Biochemist: The target is a DUF427 domain-containing protein from Streptomyces: MAQEHTITIDRTGEHVRVVHDGQVLAESNRPLVLRETGCPPRYYLPAEDVRLDLLTPSGTHTYCPFKGTASYWSLPNAADAVWAYPDPKPEVAGIKDHLCFYDVEVLQPDEPAGAWQCDWHDRHGQTDRFA

The starting nanobody, numbered sequentially, is: QVQLVESGGGLVQPGGSLRLSCAASGFTYRAIMMGWFRQDPGKEREFVAALDISDGSTAYADSVKGRFTISRDNAKNTLYLQMNNPKPEDTAVYYCARLDAEVSGTTVRFPFYWGQGTQVTVSS

Backbone model:
């Protein structure tokens, strides 16, 4: 293997929001940011900050040897765009009870007071990739 | 010193059977996966079988499903590959592999270890 696999998980003070087709599906100021070898950073939002009633459970499950088995939800016109690890591997247990969305809008960066300026932009259900 | 030592390779007739063993020693981190890979000369190593240590689940390459069985003897810290009904295309060097998890603060490293390999030759 040319590169060893690593995972880093940090709770940040970033303010993040998920909007799909004009509907706010989630909003949180305490996301977990998961950084993983070969992957872009992913925001895991506490389940209590997510409108689970607006998500459609999927029958899709995928296995990751590092994180465990993922369960999925779909959005209108976006199949399997939301996932979680209900029983994560012990080494990444912190992502339990968190959901990850394909697109996340960062409203206030997690930086010193000057860096708390809103870098806010409105996303209208369009995304180039899952994050 | 961490060590994976394969044994049980050799010459086998098509339709026969062979059992490979992999003895693990010296490891201090938690194993999360163990498995078998194989390699022909001049080719990349290919996946054969894997065992998730936490729940015992297994996965197999399509080319060996129904013929090969991976198992582990936790008391002996030994991984096995039972090769039933081997075919000439199963001829390769077979490598034991182990994936560990090492937690340090907010970072988890997943070191991957290989054995030295054992030759399996299926006569044509």
């Amino acid at each position: 293997m040319a590169q060893e696999h690593t995972i880093t998980i940090d709770r940040t003070g970033e303010h993040v929001r998920v909007v799909h087709d004009g509907q706010v599906l989630a909003e949180s100021n305490r996301p977990l940011v998961l950084r993983e070898t070969g992957c872009p950073p992913r925001y895991y939002l506490p389940a209590e900050d997510v409108r689970l009633d607006l998500l459609t459970p999927s029958g899709t499950h995928t296995y990751c040897p590092f994180k465990g088995t993922a369960s999925y939800w779909s959005l209108p016109n976006a199949a399997d765009a939301v996932w979680a690890y209900p029983d994560p591997k012990p080494e990444v247990a912190g992502i339990k009870d968190h959901l990850c969305f394909y697109d996340v809008e960062v409203l206030q960066p997690d930086e010193p007071a000057g860096a708390w300026q809103c870098d806010w932009h409105d996303r209208h259900g369009q995304t180039d990739r899952f994050a | 010193q961490v060590q994976l030592v394969e044994s049980g390779g050799g010459l086998v007739q098509p339709g026969g059977s062979l059992r490979l063993s992999c003895a693990a020693s010296g490891f201090t981190y938690r194993a999360i996966m163990m498995g078998w890979f194989r390699q022909d000369p001049g080719k990349e190593r290919e996946f054969v079988a894997a065992l998730d240590i936490s729940d015992g689940s297994t996965a197999y390459a399509d080319s060996v499903k129904g013929r090969f069985t991976i198992s582990r003897d936790n008391a002996k810290n030994t991984l096995y590959l039972q090769m039933n009904n081997p075919k000439p295309e199963d001829t390769a060097v077979y490598y034991c592999a182990r994936l560990d998890a090492e937690v340090s603060g907010t970072t988890v490293r997943f070191p991957f270890y290989w054995g030295q390999g054992t030759q399996v030759t299926v006569s044509s």

Structural biologist: Every structure and outcome here is a computed prediction, unconfirmed by experiment.

Biochemist: What does R109G do in the binder's CDR3?

Structural biologist: R109 lies against target E4 and T6 and forms a salt bridge with E4. The mutant is predicted to bind worse. Glycine only grazes that target strand, and binder T106 loses its backbone hydrogen bond to target I9. Losing the side chain probably loosens the loop's hold.

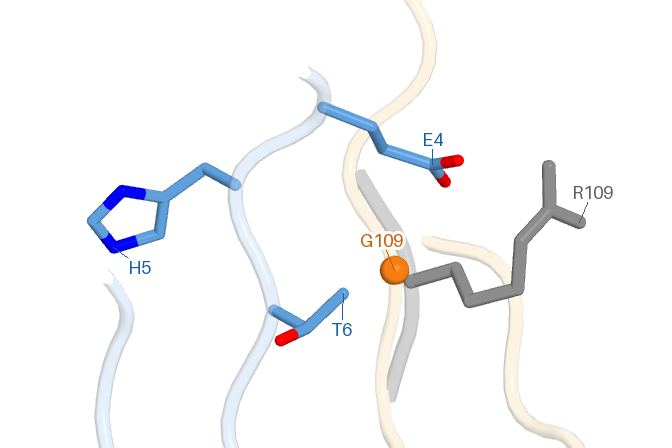
R109G beside target E4, H5 and T6, with the old side chain gray, the new one orange and target residues blue. Throughout, dashed lines are the polar contacts of just the one model drawn; the text counts only contacts that most of the models share.

Biochemist: And A101M with V108I, also in CDR3?

Structural biologist: Both original residues rest on target E91, and V108 makes a backbone hydrogen bond to target I7. Predicted affinity decreases sharply, and no reliable pose emerges. Larger side chains may crowd E91, but neither edit can be blamed individually.

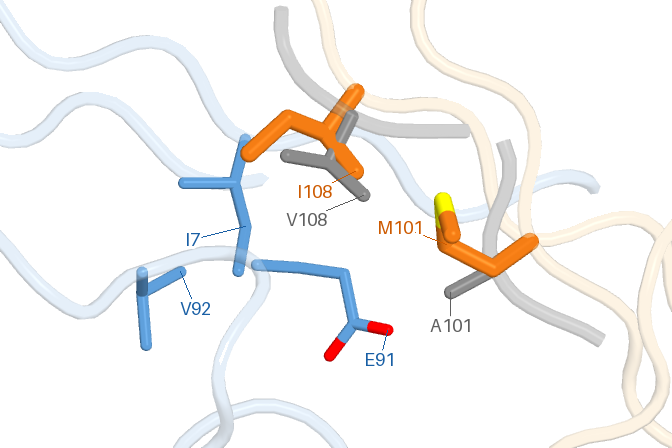
V108I and A101M with target I7, E91 and V92.

Biochemist: What about F110V?

Structural biologist: Binder F110 pairs its backbone with target H5 and nestles against H5, I7 and F66. This mutant is expected to be a much weaker binder. Its placement is uncertain, but valine is presumably too short to fill the ring's largely hydrophobic niche.

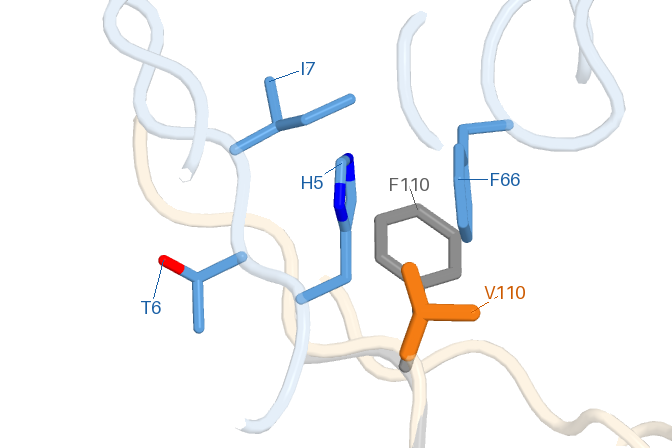
F110V laid onto the parent's pose, with target H5, T6, I7 and F66.

Biochemist: How does T106G fare?

Structural biologist: T106, in CDR3, has that backbone bond to target I9. Predicted affinity increases, so this mutant becomes the parent. Glycine gives up the bond and merely brushes target I7 and T8. Binder I32 now meets target P65, and binder D52 packs against target Y63 but loses its salt bridge to K89. Flexibility may let the loop settle, though the contacts offer no clear explanation.

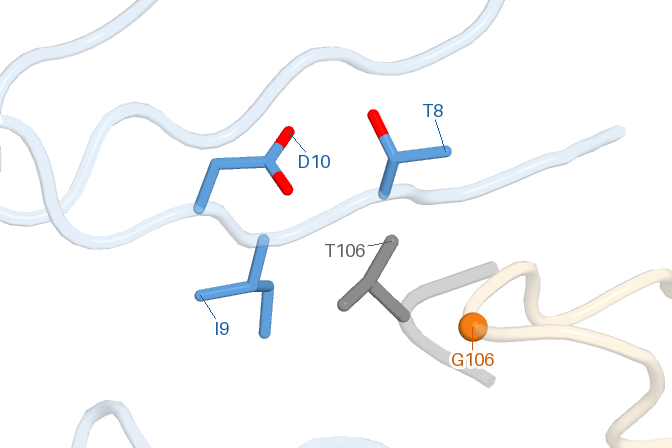
T106G with target T8, I9 and D10.

Biochemist: What happens with P111T?

Structural biologist: This CDR3 proline only skims target E4. The mutant is predicted to bind far worse. Threonine lightly touches target A2, Q3 and E4, and the pose shifts: binder A50 and A59 reach target Y63, while binder I32 and M33 leave target P65 and F130. Proline may have been bracing the loop in this parent.

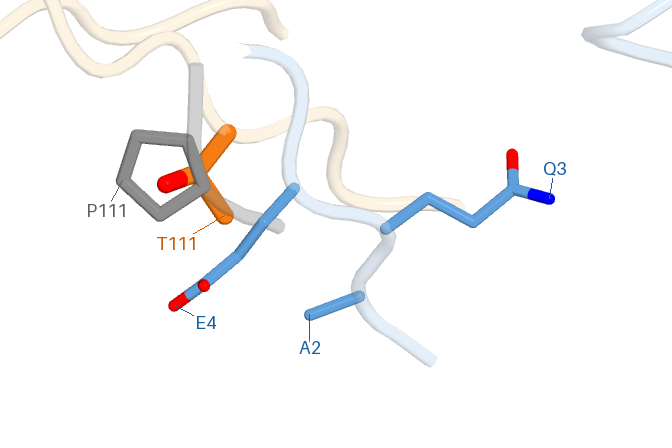
P111T with target A2, Q3 and E4.

Biochemist: Suppose P111T comes with S54R and F112M?

Structural biologist: Besides the proline's light contact, S54 in CDR2 hydrogen-bonds to target K89, and F112 in CDR3 rests on target M1 and F130. The trio is expected to be a stronger binder and is carried forward. In a shifted pose, R54 packs against target P90 and forms a salt bridge with E91, despite the nearby positive K89. M112 pairs its backbone with target Q3 and touches P65, and binder D52 has its K89 salt bridge again. Since P111T alone hurts, the gain presumably needs one or both companions.

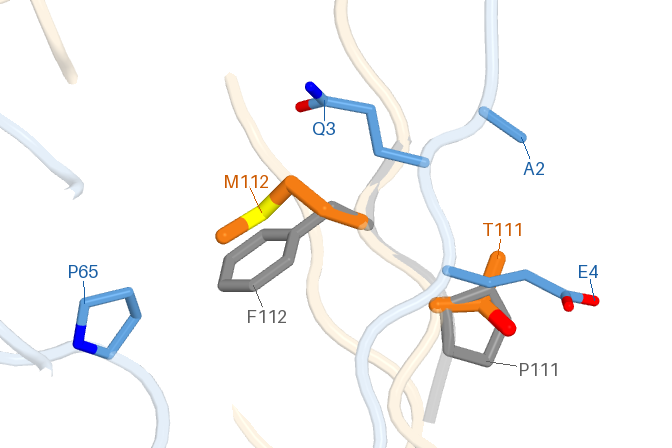
F112M and P111T with target A2, Q3, E4 and P65, the old binder laid onto the new pose.

Biochemist: And G106Q on that parent?

Structural biologist: The glycine just brushes target I7 and T8. Predicted affinity is essentially unchanged, so the parent stays. Glutamine restores the backbone bond to target I9, which therefore seems dispensable.

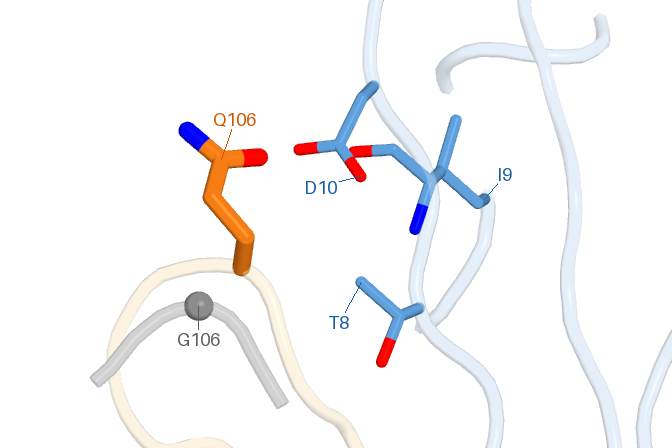
G106Q with target T8, I9 and D10.

Biochemist: What does V103T do?

Structural biologist: V103, in CDR3, by now hardly reaches target E91. The mutant is predicted to bind about as well, and is not kept. Threonine finds no lasting contact, suggesting a peripheral position.

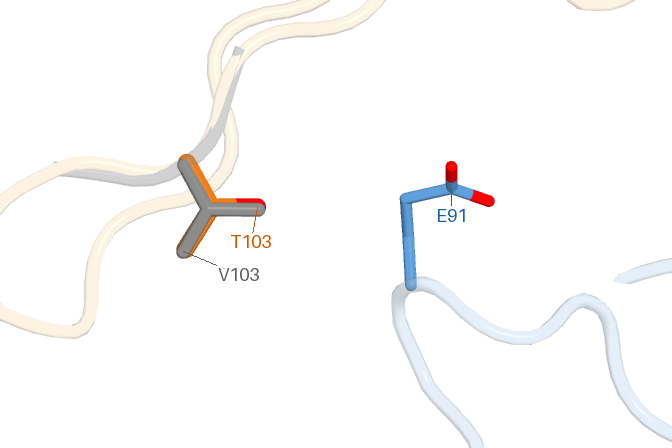
V103T with target E91.

Biochemist: What if V103T is joined by G106T and V108T?

Structural biologist: Binder V103 and G106 touch the target only lightly, while V108 bonds to the I7 backbone and leans on E91. Again predicted affinity holds level, and the parent remains. T108 preserves valine's contacts, probably because their shapes match. T106 hydrogen-bonds to target I9 and D10, and binder T107 to target T8. These exposed bonds may simply replace bonds to water.

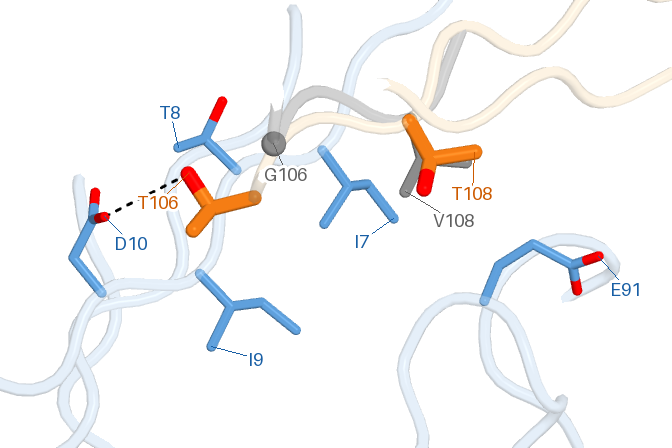
V108T and G106T with target I7, T8, I9, D10 and E91.

Biochemist: How about I32N, R109V and M112Q?

Structural biologist: I32, in CDR1, grazes target E91. R109 lies on target T6, and M112 bonds to target Q3 and packs against P65. Together the edits give a much weaker binder in the predictions. N32 hydrogen-bonds to E91, V109 touches E4 and T6, and Q112 keeps the backbone bond but moves to F66. Binder W114 loses its hydrogen bond to Q3. Polar glutamine may suit that hydrophobic patch poorly, though no single edit is isolated.

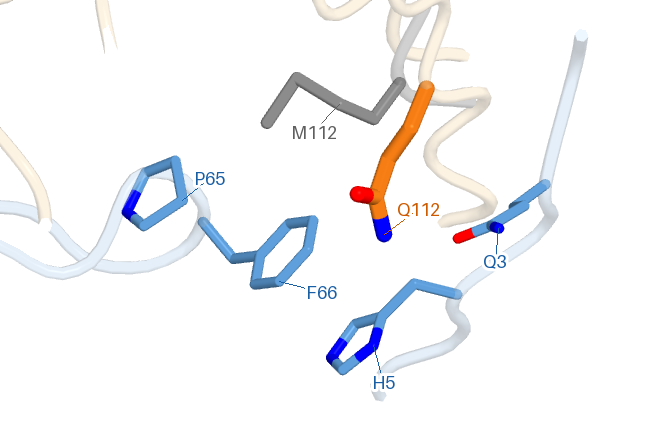
M112Q with target Q3, H5, P65 and F66.

Biochemist: And R54Y?

Structural biologist: Binder R54 sits near target K89, packs against P90 and pairs with E91. With tyrosine, predicted affinity decreases. The ring makes no persistent contact, so arginine's flexible reach and charge probably suit this loop better.

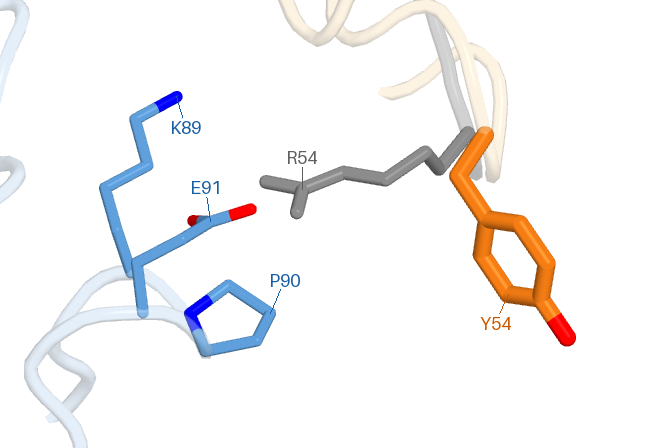
R54Y with target K89, P90 and E91.

Biochemist: What comes of G106T with T111Y?

Structural biologist: Both parent residues make only glancing contact, G106 with target I7 and T8, and T111 with target A2, Q3 and E4. The pair is predicted to bind far worse and yields no trustworthy pose. G106T was tolerated in another combination, so the bulky tyrosine is the likelier cause.

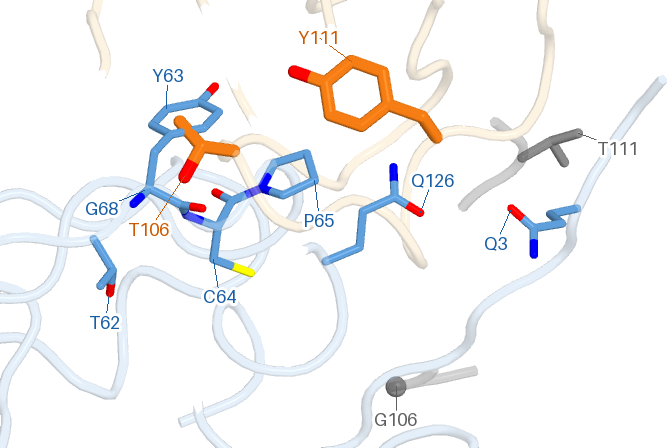
G106T and T111Y laid onto the parent's pose, with target Q3, T62, Y63, C64, P65, G68 and Q126.

Biochemist: And D52E with V103T?

Structural biologist: D52, in CDR2, forms a salt bridge with target K89, and V103 skims target E91. This mutant is predicted to bind better and takes over as parent. E52 keeps the bridge and adds a hydrogen bond to target Y63, while binder R54 is no longer close to K89. T103 has no stable contact and made no difference alone, so the gain probably comes from glutamate's extra reach.

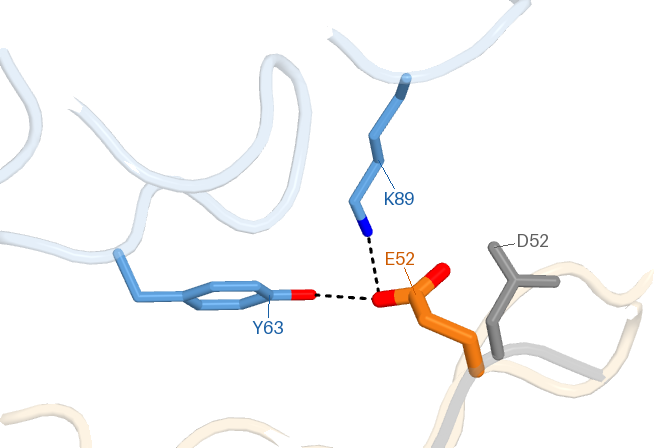
D52E with target Y63 and K89.

Biochemist: What about I32L, T107I and F110L?

Structural biologist: Binder I32 rests on target E91, and T107 on target T6 and T8. F110 bonds to the H5 backbone and contacts H5, I7, F66 and E91. Predicted affinity decreases steeply. L32 and I107 retain their partners, but L110 loses I7 and E91, and binder L99, A101 and R109 also lose packing. The missing ring is a plausible cause, although the edits come together.

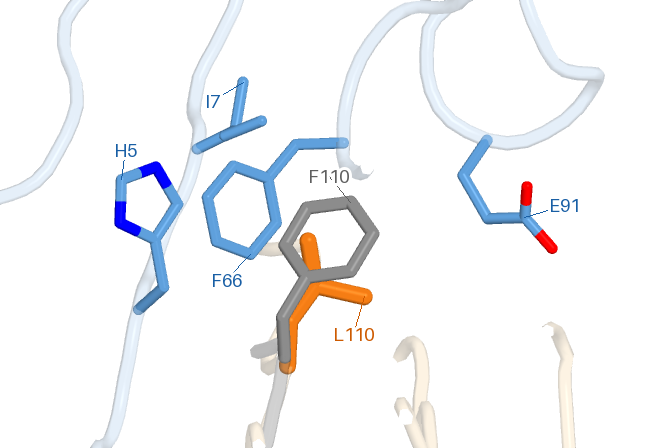
F110L with target H5, I7, F66 and E91.

Biochemist: And F110G with T111S?

Structural biologist: F110 fills that same niche, while T111 lightly touches target A2, Q3 and E4. A far weaker binder is expected. Serine behaves much like threonine, but glycine keeps only the H5 backbone bond, and binder I32 and A101 come away from target E91. As F110V also suggests, backbone pairing probably cannot replace the ring.

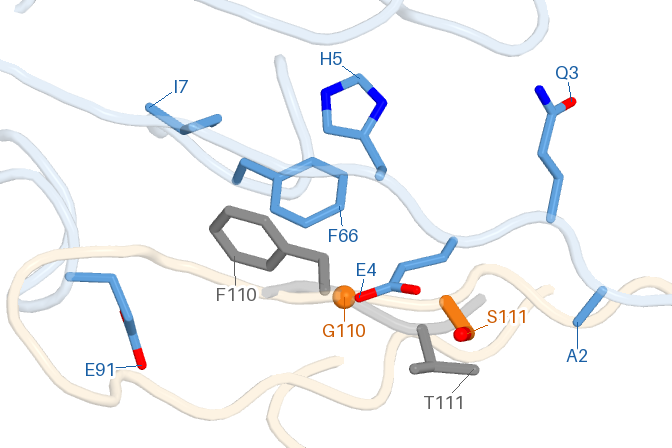
F110G and T111S with target A2, Q3, E4, H5, I7, F66 and E91.

Biochemist: Which design comes out best overall?

Structural biologist: The one carrying D52E, S54R, V103T, T106G, P111T and F112M. It has a confidently modelled interface and is predicted to bind far better than the start: QVQLVESGGGLVQPGGSLRLSCAASGFTYRAIMMGWFRQDPGKEREFVAALEIRDGSTAYADSVKGRFTISRDNAKNTLYLQMNNPKPEDTAVYYCARLDAETSGGTVRFTMYWGQGTQVTVSS

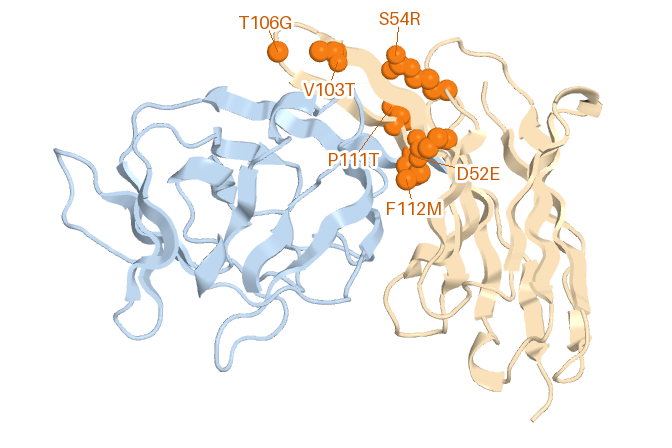
The whole final complex, with the target pale blue, the binder pale orange and side chains that differ from the start as orange spheres.

Biochemist: So what does this target want from a binder?

Structural biologist: The predictions favor backbone pairing along its N-terminal strand, with binder V108, F110, M112 and W114 meeting target I7, H5, Q3 and M1. They favor phenylalanine at 110 against target H5, I7 and F66, and arginine at 109 over T6. Binder L99 and M112 supply hydrophobic cover for target P65. In CDR2, they favor glutamate at 52 to reach target Y63 and K89, and arginine at 54 beside P90. Binder positions 103 and 106 are more forgiving, and extra hydrogen bonds around 106 bring no predicted gain. Avoid shrinking 110, stripping 109 to glycine, putting tyrosine at 54, or replacing P111 with threonine on its own. More tentatively, avoid bulk at 111 and enlarging 101 and 108 together.